# Mutating a nanobody against stage III sporulation protein D

The target is stage III sporulation protein D from a Clostridiales bacterium; the sequence may represent only one domain.

Target sequence: MSILSRPENLANYIINTRSTIRKTAIHFELSKSTVHIDVSKKLKAINMGLYRQVKEILDFNFDQRNIRGGEATKQKYLKLRNKVG

The site considered here combines helical surface with neighbouring loops and offers polar, charged and hydrophobic side chains. The binder is a nanobody (VHH) of 121 residues.

Starting sequence: QVQLVESGGGLVQAGGSLRLSCAASGFTVSTNAMRWYRQAPGKEREWVAAISSGDGYTYYADSVKGRFTISRDNAKNTVYLQMNSLKPEDTAVYYCNVIYPINPYLYVEYWGQGTQVTVSA

Backbone model:
């Protein structure tokens, strides 16, 4: 049993929830830049295993963001329609 | 008390298969990401595979992709590592790992005792 550092806590949250940097920052009440530095630079130096797992998730989220860009726009439109209706 | 107990290791010829088990107690495996690591003599412990909480997405180190499969049985509170097409380079002690939140801001890492896998040429 060992207590984890903040970069490792952030990493495990991302791995468990597949959250983006932004959502993770909101959850932990940190800036996006703080979360990014923690899970990229700091984490790589202290826990390569967690770093690799987080990188896979962040790369997947980025790829899906390109696909979801059109979907997010559609969802905004649908929400606006529902408000008027 | 969080506990992890690995089993299923042994001696196998190259090209063979083994299935490792990690029996968990003190928490529910489906609510936490579960991981396999391995450590060969004289080397640092390296990550092998992970299965996410909830929907169970799986992730693998490049060295084992296509050969190893992580899975879980929620009814038995157990995680598995199916290892196929084993190579001498896979020889290591294999460890199960969980990072468990004891509060919203503090996570604790737990390891099992490990199970030896030996792949002969």
């Amino acid at each position: 049993m060992s207590i984890l550092s903040r970069p490792e806590n952030l990493a495990n949250y991302i791995i468990n929830t597949r959250s983006t940097i932004r959502k993770t920052a909101i959850h932990f009440e940190l800036s996006k830049s703080t979360v990014h530095i923690d899970v990229s630079k700091k984490l790589k130096a202290i826990n390569m295993g967690l770093y690799r797992q987080v990188k896979e998730i962040l790369d997947f989220n980025f790829d899906q963001r390109n696909i979801r860009g059109g979907e997010a726009t559609k969802q905004k439109y649908l929400k606006l329609r529902n408000k008027v209706g | 008390q969080v506990q992890l107990v690995e089993s299923g290791g042994g001696l196998v010829q190259a090209g063979g298969s083994l299935r490792l088990s990690c029996a968990a107690s003190g928490f529910t495996v489906s609510t936490n990401a579960m991981r396999w690591y391995r450590q060969a003599p004289g080397k640092e412990r390296e990550w092998v595979a992970a299965i996410s909480s909830g929907d169970g997405y799986t992730y693998y180190a490049d060295s084992v992709k296509g050969r190893f499969t992580i899975s879980r049985d929620n009814a038995k509170n157990t995680v598995y590592l199916q290892m196929n097409s084993l190579k001498p380079e896979d020889t290591a002690v294999y460890y199960c790992n969980v990072i468990y939140p004891i509060n919203p801001y503090l996570y604790v890492e737990y390891w099992g005792q490990g199970t030896q896998v030996t792949v002969s040429a």

All structures and binding outcomes here are computer predictions, not measurements. Numbering runs sequentially along each chain, without an antibody scheme. Mutations are always in the binder, and each mutant is compared with the incumbent, the best design so far. The first incumbent is the starting design, which cannot be placed reliably on the target.

## Tyrosine 59 to arginine, isoleucine 99 to tyrosine

Q: Neither Tyr59 in CDR2 nor Ile99 in CDR3 has a known target partner. What happens when they become arginine and tyrosine?

A: The mutant ranks worse. It adds charge and bulk but finds no dependable pose, so neither mutation can be singled out.

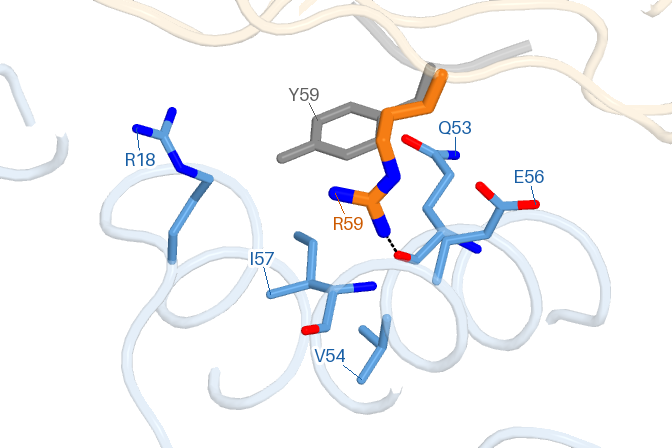
Tyrosine 59 to arginine near target Arg18, Gln53 and Glu56, with the old side chain gray, the new one orange and target residues blue. Only one of the repeated predictions is pictured each time, with dashes for its possible hydrogen bonds; some don't hold up in repeat predictions, and the text doesn't count them.

## Arginine 35 to tyrosine, alanine 50 to tyrosine

Q: Arg35 in CDR1 and Ala50 in CDR2 also lack assignable contacts. How do tyrosines fare at both positions?

A: They rank lower. Aromatic rings offer broad packing surfaces, but no convincing interface forms.

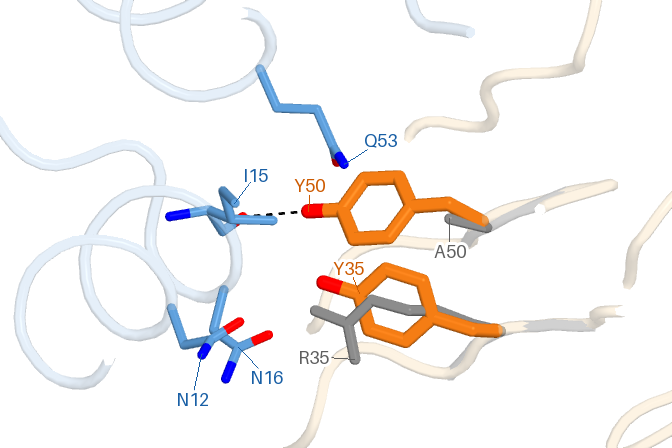
Arginine 35 and alanine 50 to tyrosine near target Asn12, Asn16 and Gln53, with the old binder overlaid on the new pose.

## Arginine 35 to tyrosine, tyrosine 110 to tryptophan

Q: What if tyrosine at 35 is paired with tryptophan in place of CDR3's Tyr110, whose contacts are equally unknown?

A: This pair is predicted to bind worse. Its placement stays uncertain, leaving the cause open.

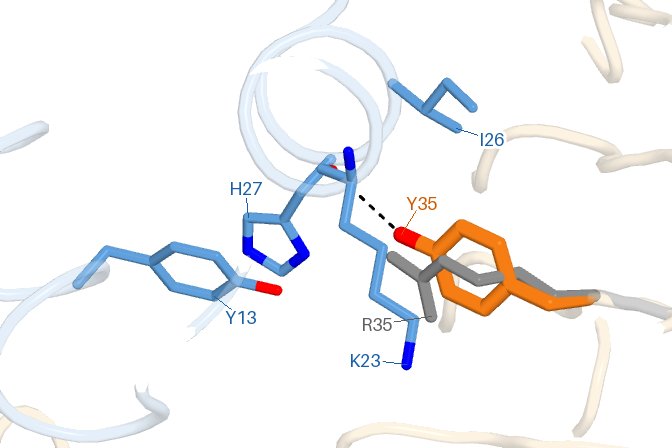
Arginine 35 to tyrosine near target Tyr13, Lys23 and His27, with the old binder overlaid on the new pose.

## Arginine 35 to tyrosine, tyrosine 59 to tryptophan

Q: And if tyrosine at 35 comes with a larger ring, tryptophan, at 59 in CDR2?

A: The mutant ranks lower and remains unplaced. Tyr35 is common to these losing pairs, which casts suspicion on it, but it is never tested alone.

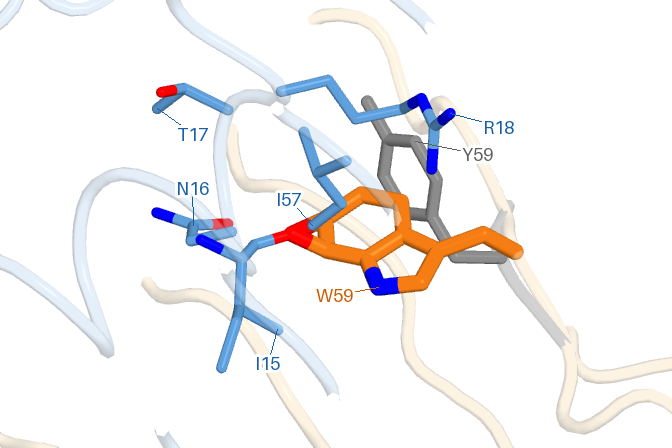
Tyrosine 59 to tryptophan near target Asn16, Arg18 and Ile57, with the old binder overlaid on the new pose.

## Serine 53 to asparagine

Q: Ser53 in CDR2 has no established partner. What does a longer polar side chain do?

A: The ranking is essentially unchanged, and the pose is still unresolved. The incumbent keeps its serine.

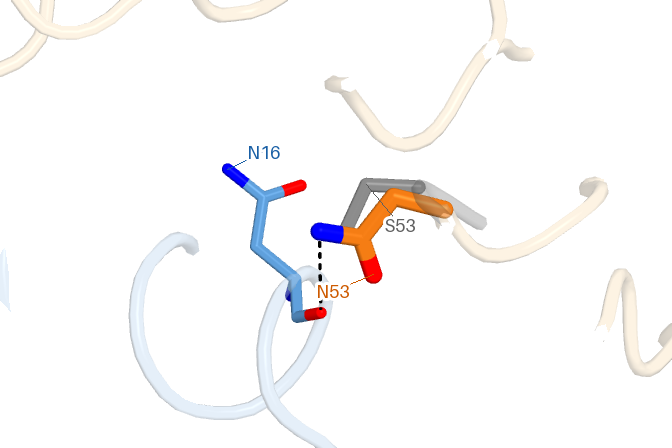
Serine 53 to asparagine beside target Asn16.

## Tyrosine 57 to aspartate, leucine 106 to glutamine

Q: Tyr57 in CDR2 and Leu106 in CDR3 have no defined contacts. How does making both more polar turn out?

A: The result ranks worse. Losing hydrophobic surface may matter, but there is no trustworthy pose to check this against.

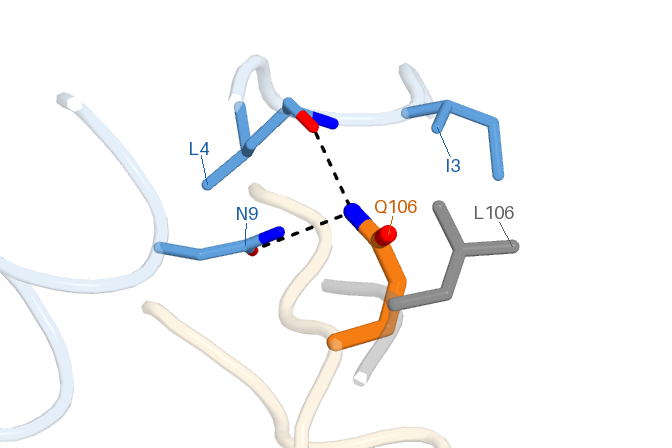
Leucine 106 to glutamine near target Ile3, Leu4 and Asn9.

## Tyrosine 59 to aspartate

Q: What follows when Tyr59 alone, still without a known partner, becomes a short acid?

A: Predicted binding is worse. The loss belongs to this CDR2 position, although the uncertain pose cannot separate the missing ring from the added charge.

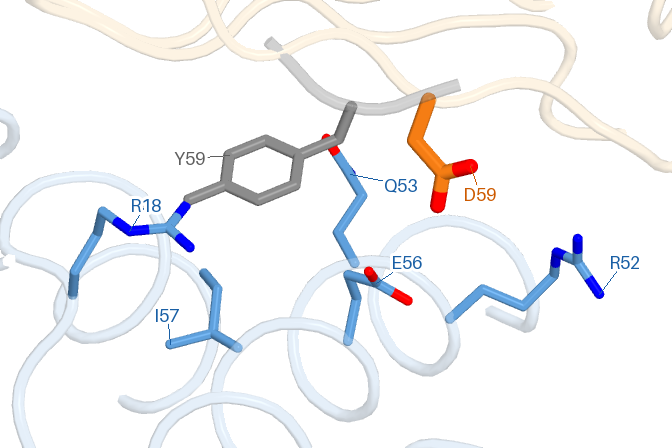
Tyrosine 59 to aspartate near target Arg18, Gln53 and Glu56.

## Aspartate 55 to glycine

Q: Asp55 in CDR2 has no identifiable contact. What is the effect of removing its side chain?

A: The glycine mutant ranks lower. It loses a charge and may loosen the loop, but no reliable contacts explain the result.

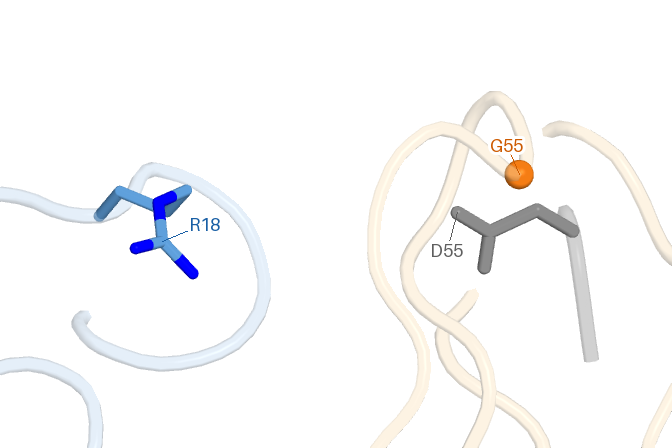
Aspartate 55 to glycine near target Arg18.

## Arginine 35 to isoleucine

Q: How does a branched hydrophobic residue compare with Arg35 in CDR1, whose surroundings remain undefined?

A: Isoleucine ranks worse and yields no settled pose. Simply removing the positive charge is evidently not enough.

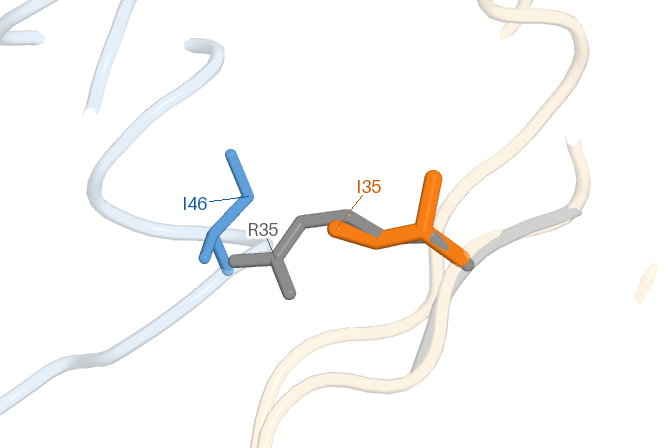
Arginine 35 to isoleucine near target Ile46, with the old binder overlaid on the new pose.

## Arginine 35 to asparagine, tyrosine 107 to asparagine

Q: Neither Arg35 in CDR1 nor Tyr107 in CDR3 has a known partner. What comes of a small amide at each?

A: The mutant ranks far better and becomes the incumbent, now with a credible pose. Asn35 hydrogen-bonds to target Gln53. Asn107 rests against target Leu4, pairs with it backbone to backbone, and hydrogen-bonds to target Asn9 through both side chain and backbone. Shorter side chains may let the surfaces meet, but this comparison cannot divide the credit.

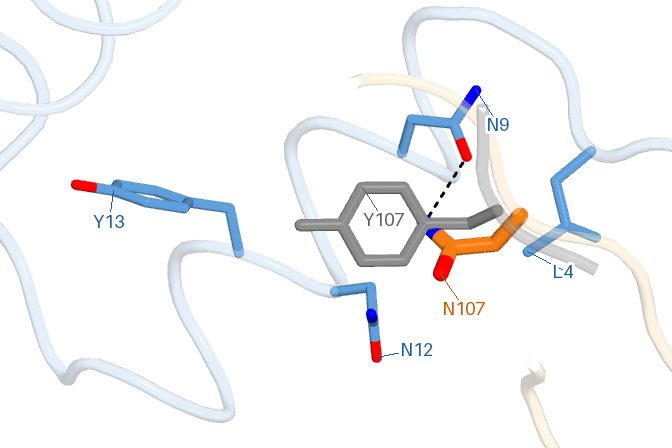
Tyrosine 107 to asparagine among target Leu4, Asn9, Asn12 and Tyr13.

## Proline 101 to glutamine, asparagine 107 to phenylalanine

Q: In CDR3, Pro101 makes no lasting contact, while Asn107 engages target Leu4 and Asn9. How do glutamine and phenylalanine compare?

A: They rank higher, and both are carried forward. Phe107 gives up the side-chain hydrogen bond, keeps the backbone bonds, and lies against target Leu4, Asn9, Asn12 and Tyr13. Gln101 only grazes target Asn16.

Elsewhere, binder Tyr37 and the Pro104 backbone gain hydrogen bonds to target Asn47 and His27, respectively. Bonds from binder Asn35, Ser53 and Tyr105 to target Gln53, Asn16 and Asn9 are lost. The ring's wider coverage is a plausible source of the gain, though neither mutation is isolated.

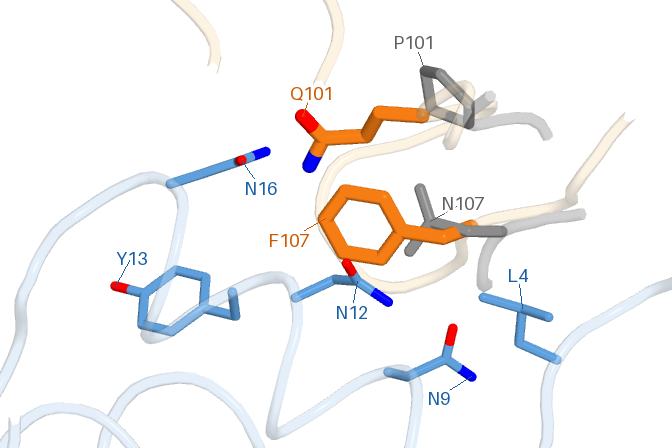
Asparagine 107 to phenylalanine and proline 101 to glutamine near target Leu4, Asn9, Asn12, Tyr13 and Asn16.

## Isoleucine 99 to alanine

Q: Ile99 in CDR3 sits against target Leu4 and Asn12. What happens when it is trimmed to alanine?

A: The mutant is predicted to bind far worse, and the pose becomes unreliable. A methyl group probably cannot fill the space that isoleucine occupies beside target Leu4.

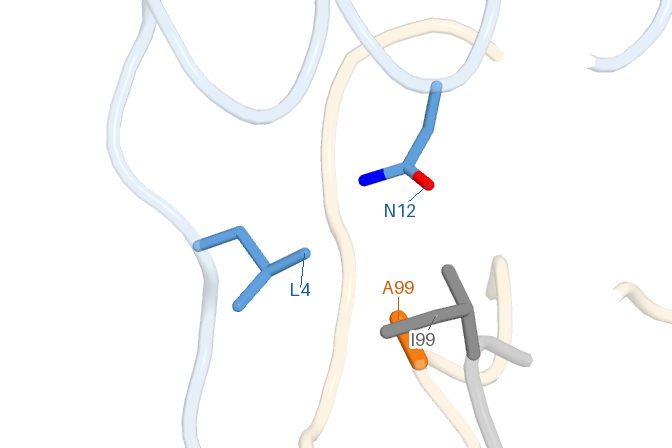
Isoleucine 99 to alanine near target Leu4 and Asn12, with the mutant overlaid on the earlier pose.

## Alanine 33 to isoleucine, asparagine 35 to arginine

Q: In CDR1, Ala33 brushes target Asn16 and Asn35 brushes target Gln53. What does enlarging both do?

A: The ranking drops sharply, and the binder loses its defined position. Crowding is a possible cause, from either mutation or both.

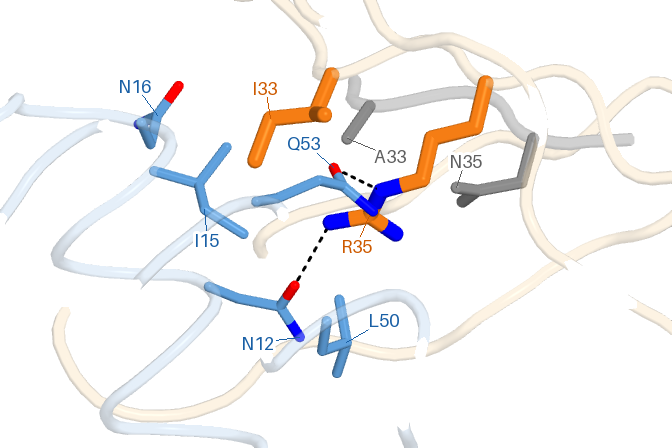
Alanine 33 to isoleucine and asparagine 35 to arginine near target Asn12, Asn16 and Gln53.

## Asparagine 35 to arginine

Q: What if only Asn35, with its faint contact to target Gln53, reverts to arginine?

A: This mutant also ranks far worse. Arg35 hydrogen-bonds to target Asn12 and Gln53 and leans on the latter, but the pose shifts. Binder Asp55 gains a salt bridge with target Arg18, and hydrogen bonds around target Asn16 rearrange, while binder Pro104 and Tyr105 lose their hold on target His27.

The long side chain seems to force a less favorable fit despite its new bonds. With isoleucine's earlier result, this suggests position 35 suits a compact polar residue.

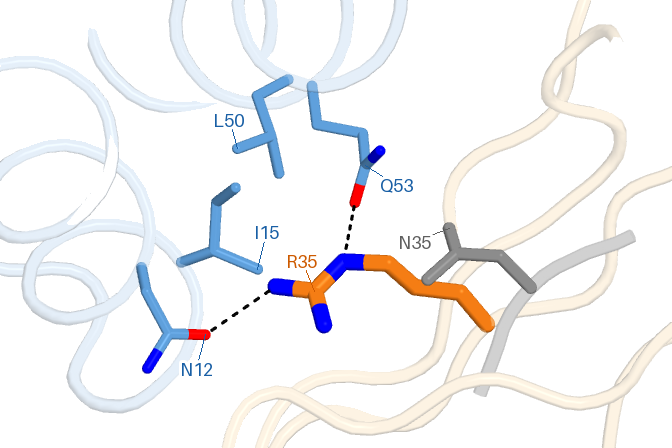
Asparagine 35 to arginine among target Asn12, Ile15, Leu50 and Gln53.

## Tyrosine 105 to arginine

Q: Tyr105 in CDR3 lies against target His27 and Phe28. How does arginine fare there?

A: It ranks better and joins the incumbent. Arg105 retains contact with target Phe28, hydrogen-bonds to the backbone of target His27 and forms a salt bridge with target Glu29. It probably suits this patch because its long stem can pack while its charged tip reaches the acid.

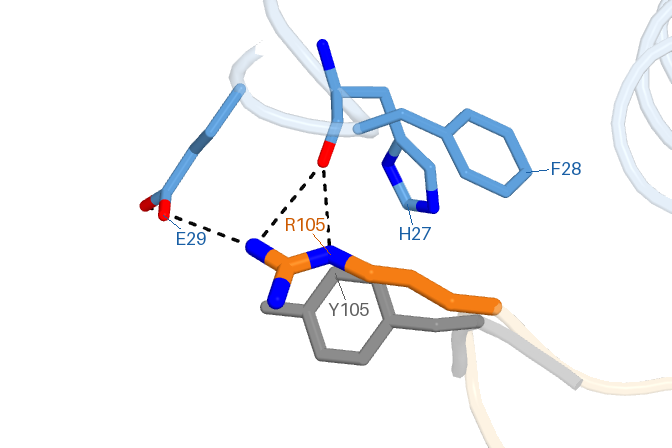
Tyrosine 105 to arginine beside target His27, Phe28 and Glu29.

## Aspartate 55 to asparagine, tyrosine 57 to leucine

Q: In CDR2, Asp55 has no persistent contact and Tyr57 rests on target Arg18. What follows with asparagine and leucine?

A: Predicted binding is much worse. Asn55 remains unengaged, and Leu57 hardly reaches target Arg18. Aromatic rings pair well with arginine's flat, charged group, so losing the ring is the likelier cause, though the lost negative charge may contribute.

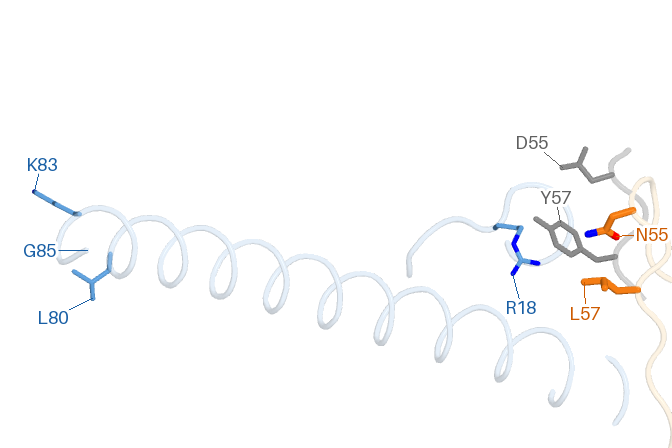
Tyrosine 57 to leucine and aspartate 55 to asparagine near target Arg18, Leu80 and Lys83.

## Aspartate 55 to glutamine, proline 104 to phenylalanine

Q: Asp55 in CDR2 is unengaged, and Pro104 in CDR3 hydrogen-bonds through its backbone to target His27. What do glutamine and phenylalanine change?

A: The mutant ranks about level, so the incumbent stays. Phe104 keeps the backbone bond and adds packing against target His27, while Gln55 finds no stable partner. Both mutations may be neutral, or their effects may cancel.

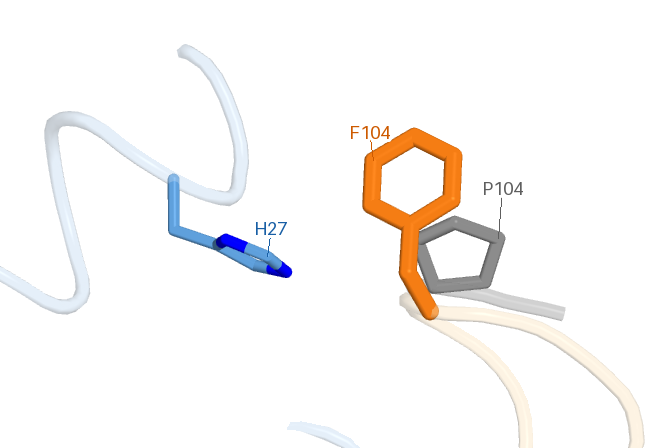
Proline 104 to phenylalanine beside target His27.

## Tyrosine 59 to glutamate

Q: Tyr59 in CDR2 hydrogen-bonds to target Arg18 and covers target Gln53 and Glu56. How does glutamate compare?

A: It ranks far lower. Glu59 makes no salt bridge with target Arg18 and only skims target Gln53 and Glu56. Lost ring packing and repulsion from target Glu56 are likely reasons, consistent with aspartate's earlier result.

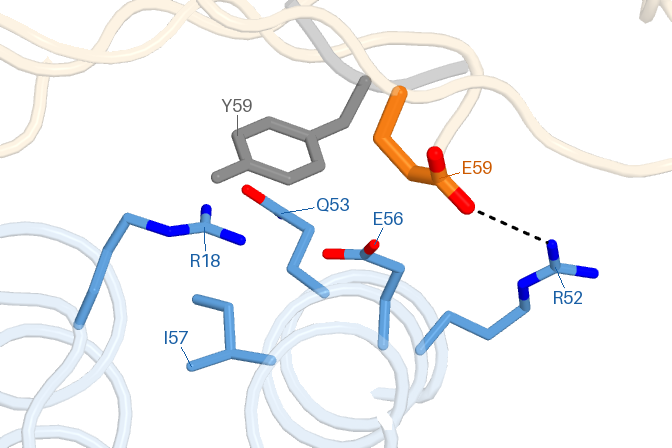
Tyrosine 59 to glutamate near target Arg18, Gln53 and Glu56.

## Phenylalanine 107 to threonine

Q: Phe107 in CDR3 contacts target Leu4, Asn9, Asn12 and Tyr13. What does a small polar residue do in its place?

A: Threonine ranks worse. It keeps the backbone pairing with target Leu4, touches target Leu4 and Asn9, and hydrogen-bonds to the latter, but no longer reaches target Asn12 or Tyr13. Binder Asn35, Trp47 and Ala50 gain contacts around target Arg52 and Gln53, while binder Pro104 and Arg105 lose their bonds to target His27.

The ring's coverage appears to matter. Tyrosine occupied this position in the poorly placed starting design, but alongside Arg35, so that comparison does not count against a ring.

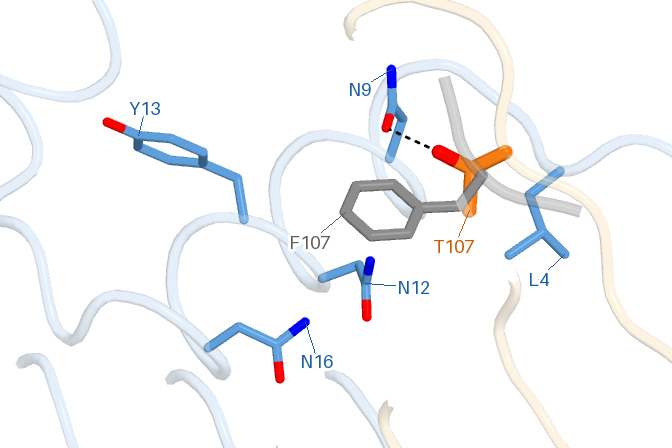
Phenylalanine 107 to threonine among target Leu4, Asn9, Asn12 and Tyr13.

## The resulting design

The best design carries arginine 35 to asparagine, proline 101 to glutamine, tyrosine 105 to arginine and tyrosine 107 to phenylalanine. It ranks far better than the start, and its interface is predicted with confidence.

Final sequence: QVQLVESGGGLVQAGGSLRLSCAASGFTVSTNAMNWYRQAPGKEREWVAAISSGDGYTYYADSVKGRFTISRDNAKNTVYLQMNSLKPEDTAVYYCNVIYQINPRLFVEYWGQGTQVTVSA

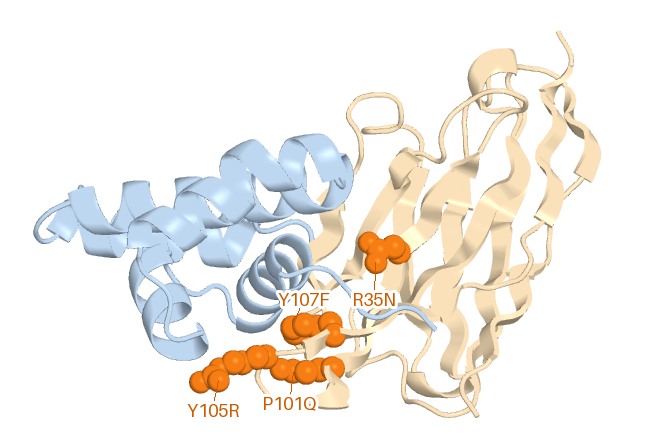
The final complex, with the target pale blue, the binder pale orange and side chains that differ from the start as orange spheres.

## What this target wants from a binder

The predictions favor a CDR3 that runs along the target's N-terminus. Binder Phe107 and Glu109 pair their backbones with target Leu4 and Ser2, while binder Val108 and Tyr110 cover target Met1. Position 99 does best with hydrophobic bulk beside target Leu4, position 107 with a phenyl ring reaching target Asn12 and Tyr13, and position 105 with a long positive side chain beside target Phe28 and Glu29.

In CDR2, they favor tyrosine at 59 and probably at 57, both meeting target Arg18. In CDR1, compact, polar asparagine is preferred at 35 despite its slight direct contact. The framework also contributes, through positions not mutated here: binder Tyr37 hydrogen-bonds to target Asn47, binder Trp47 lies against target Gly49 and Gln53, and binder Asp62 forms a salt bridge with target Arg52.

The predictions disfavor arginine at 35, acids at 59 and smaller side chains at 99 or 107. Extra hydrogen bonds are not expected to help if they come with a poorer overall fit.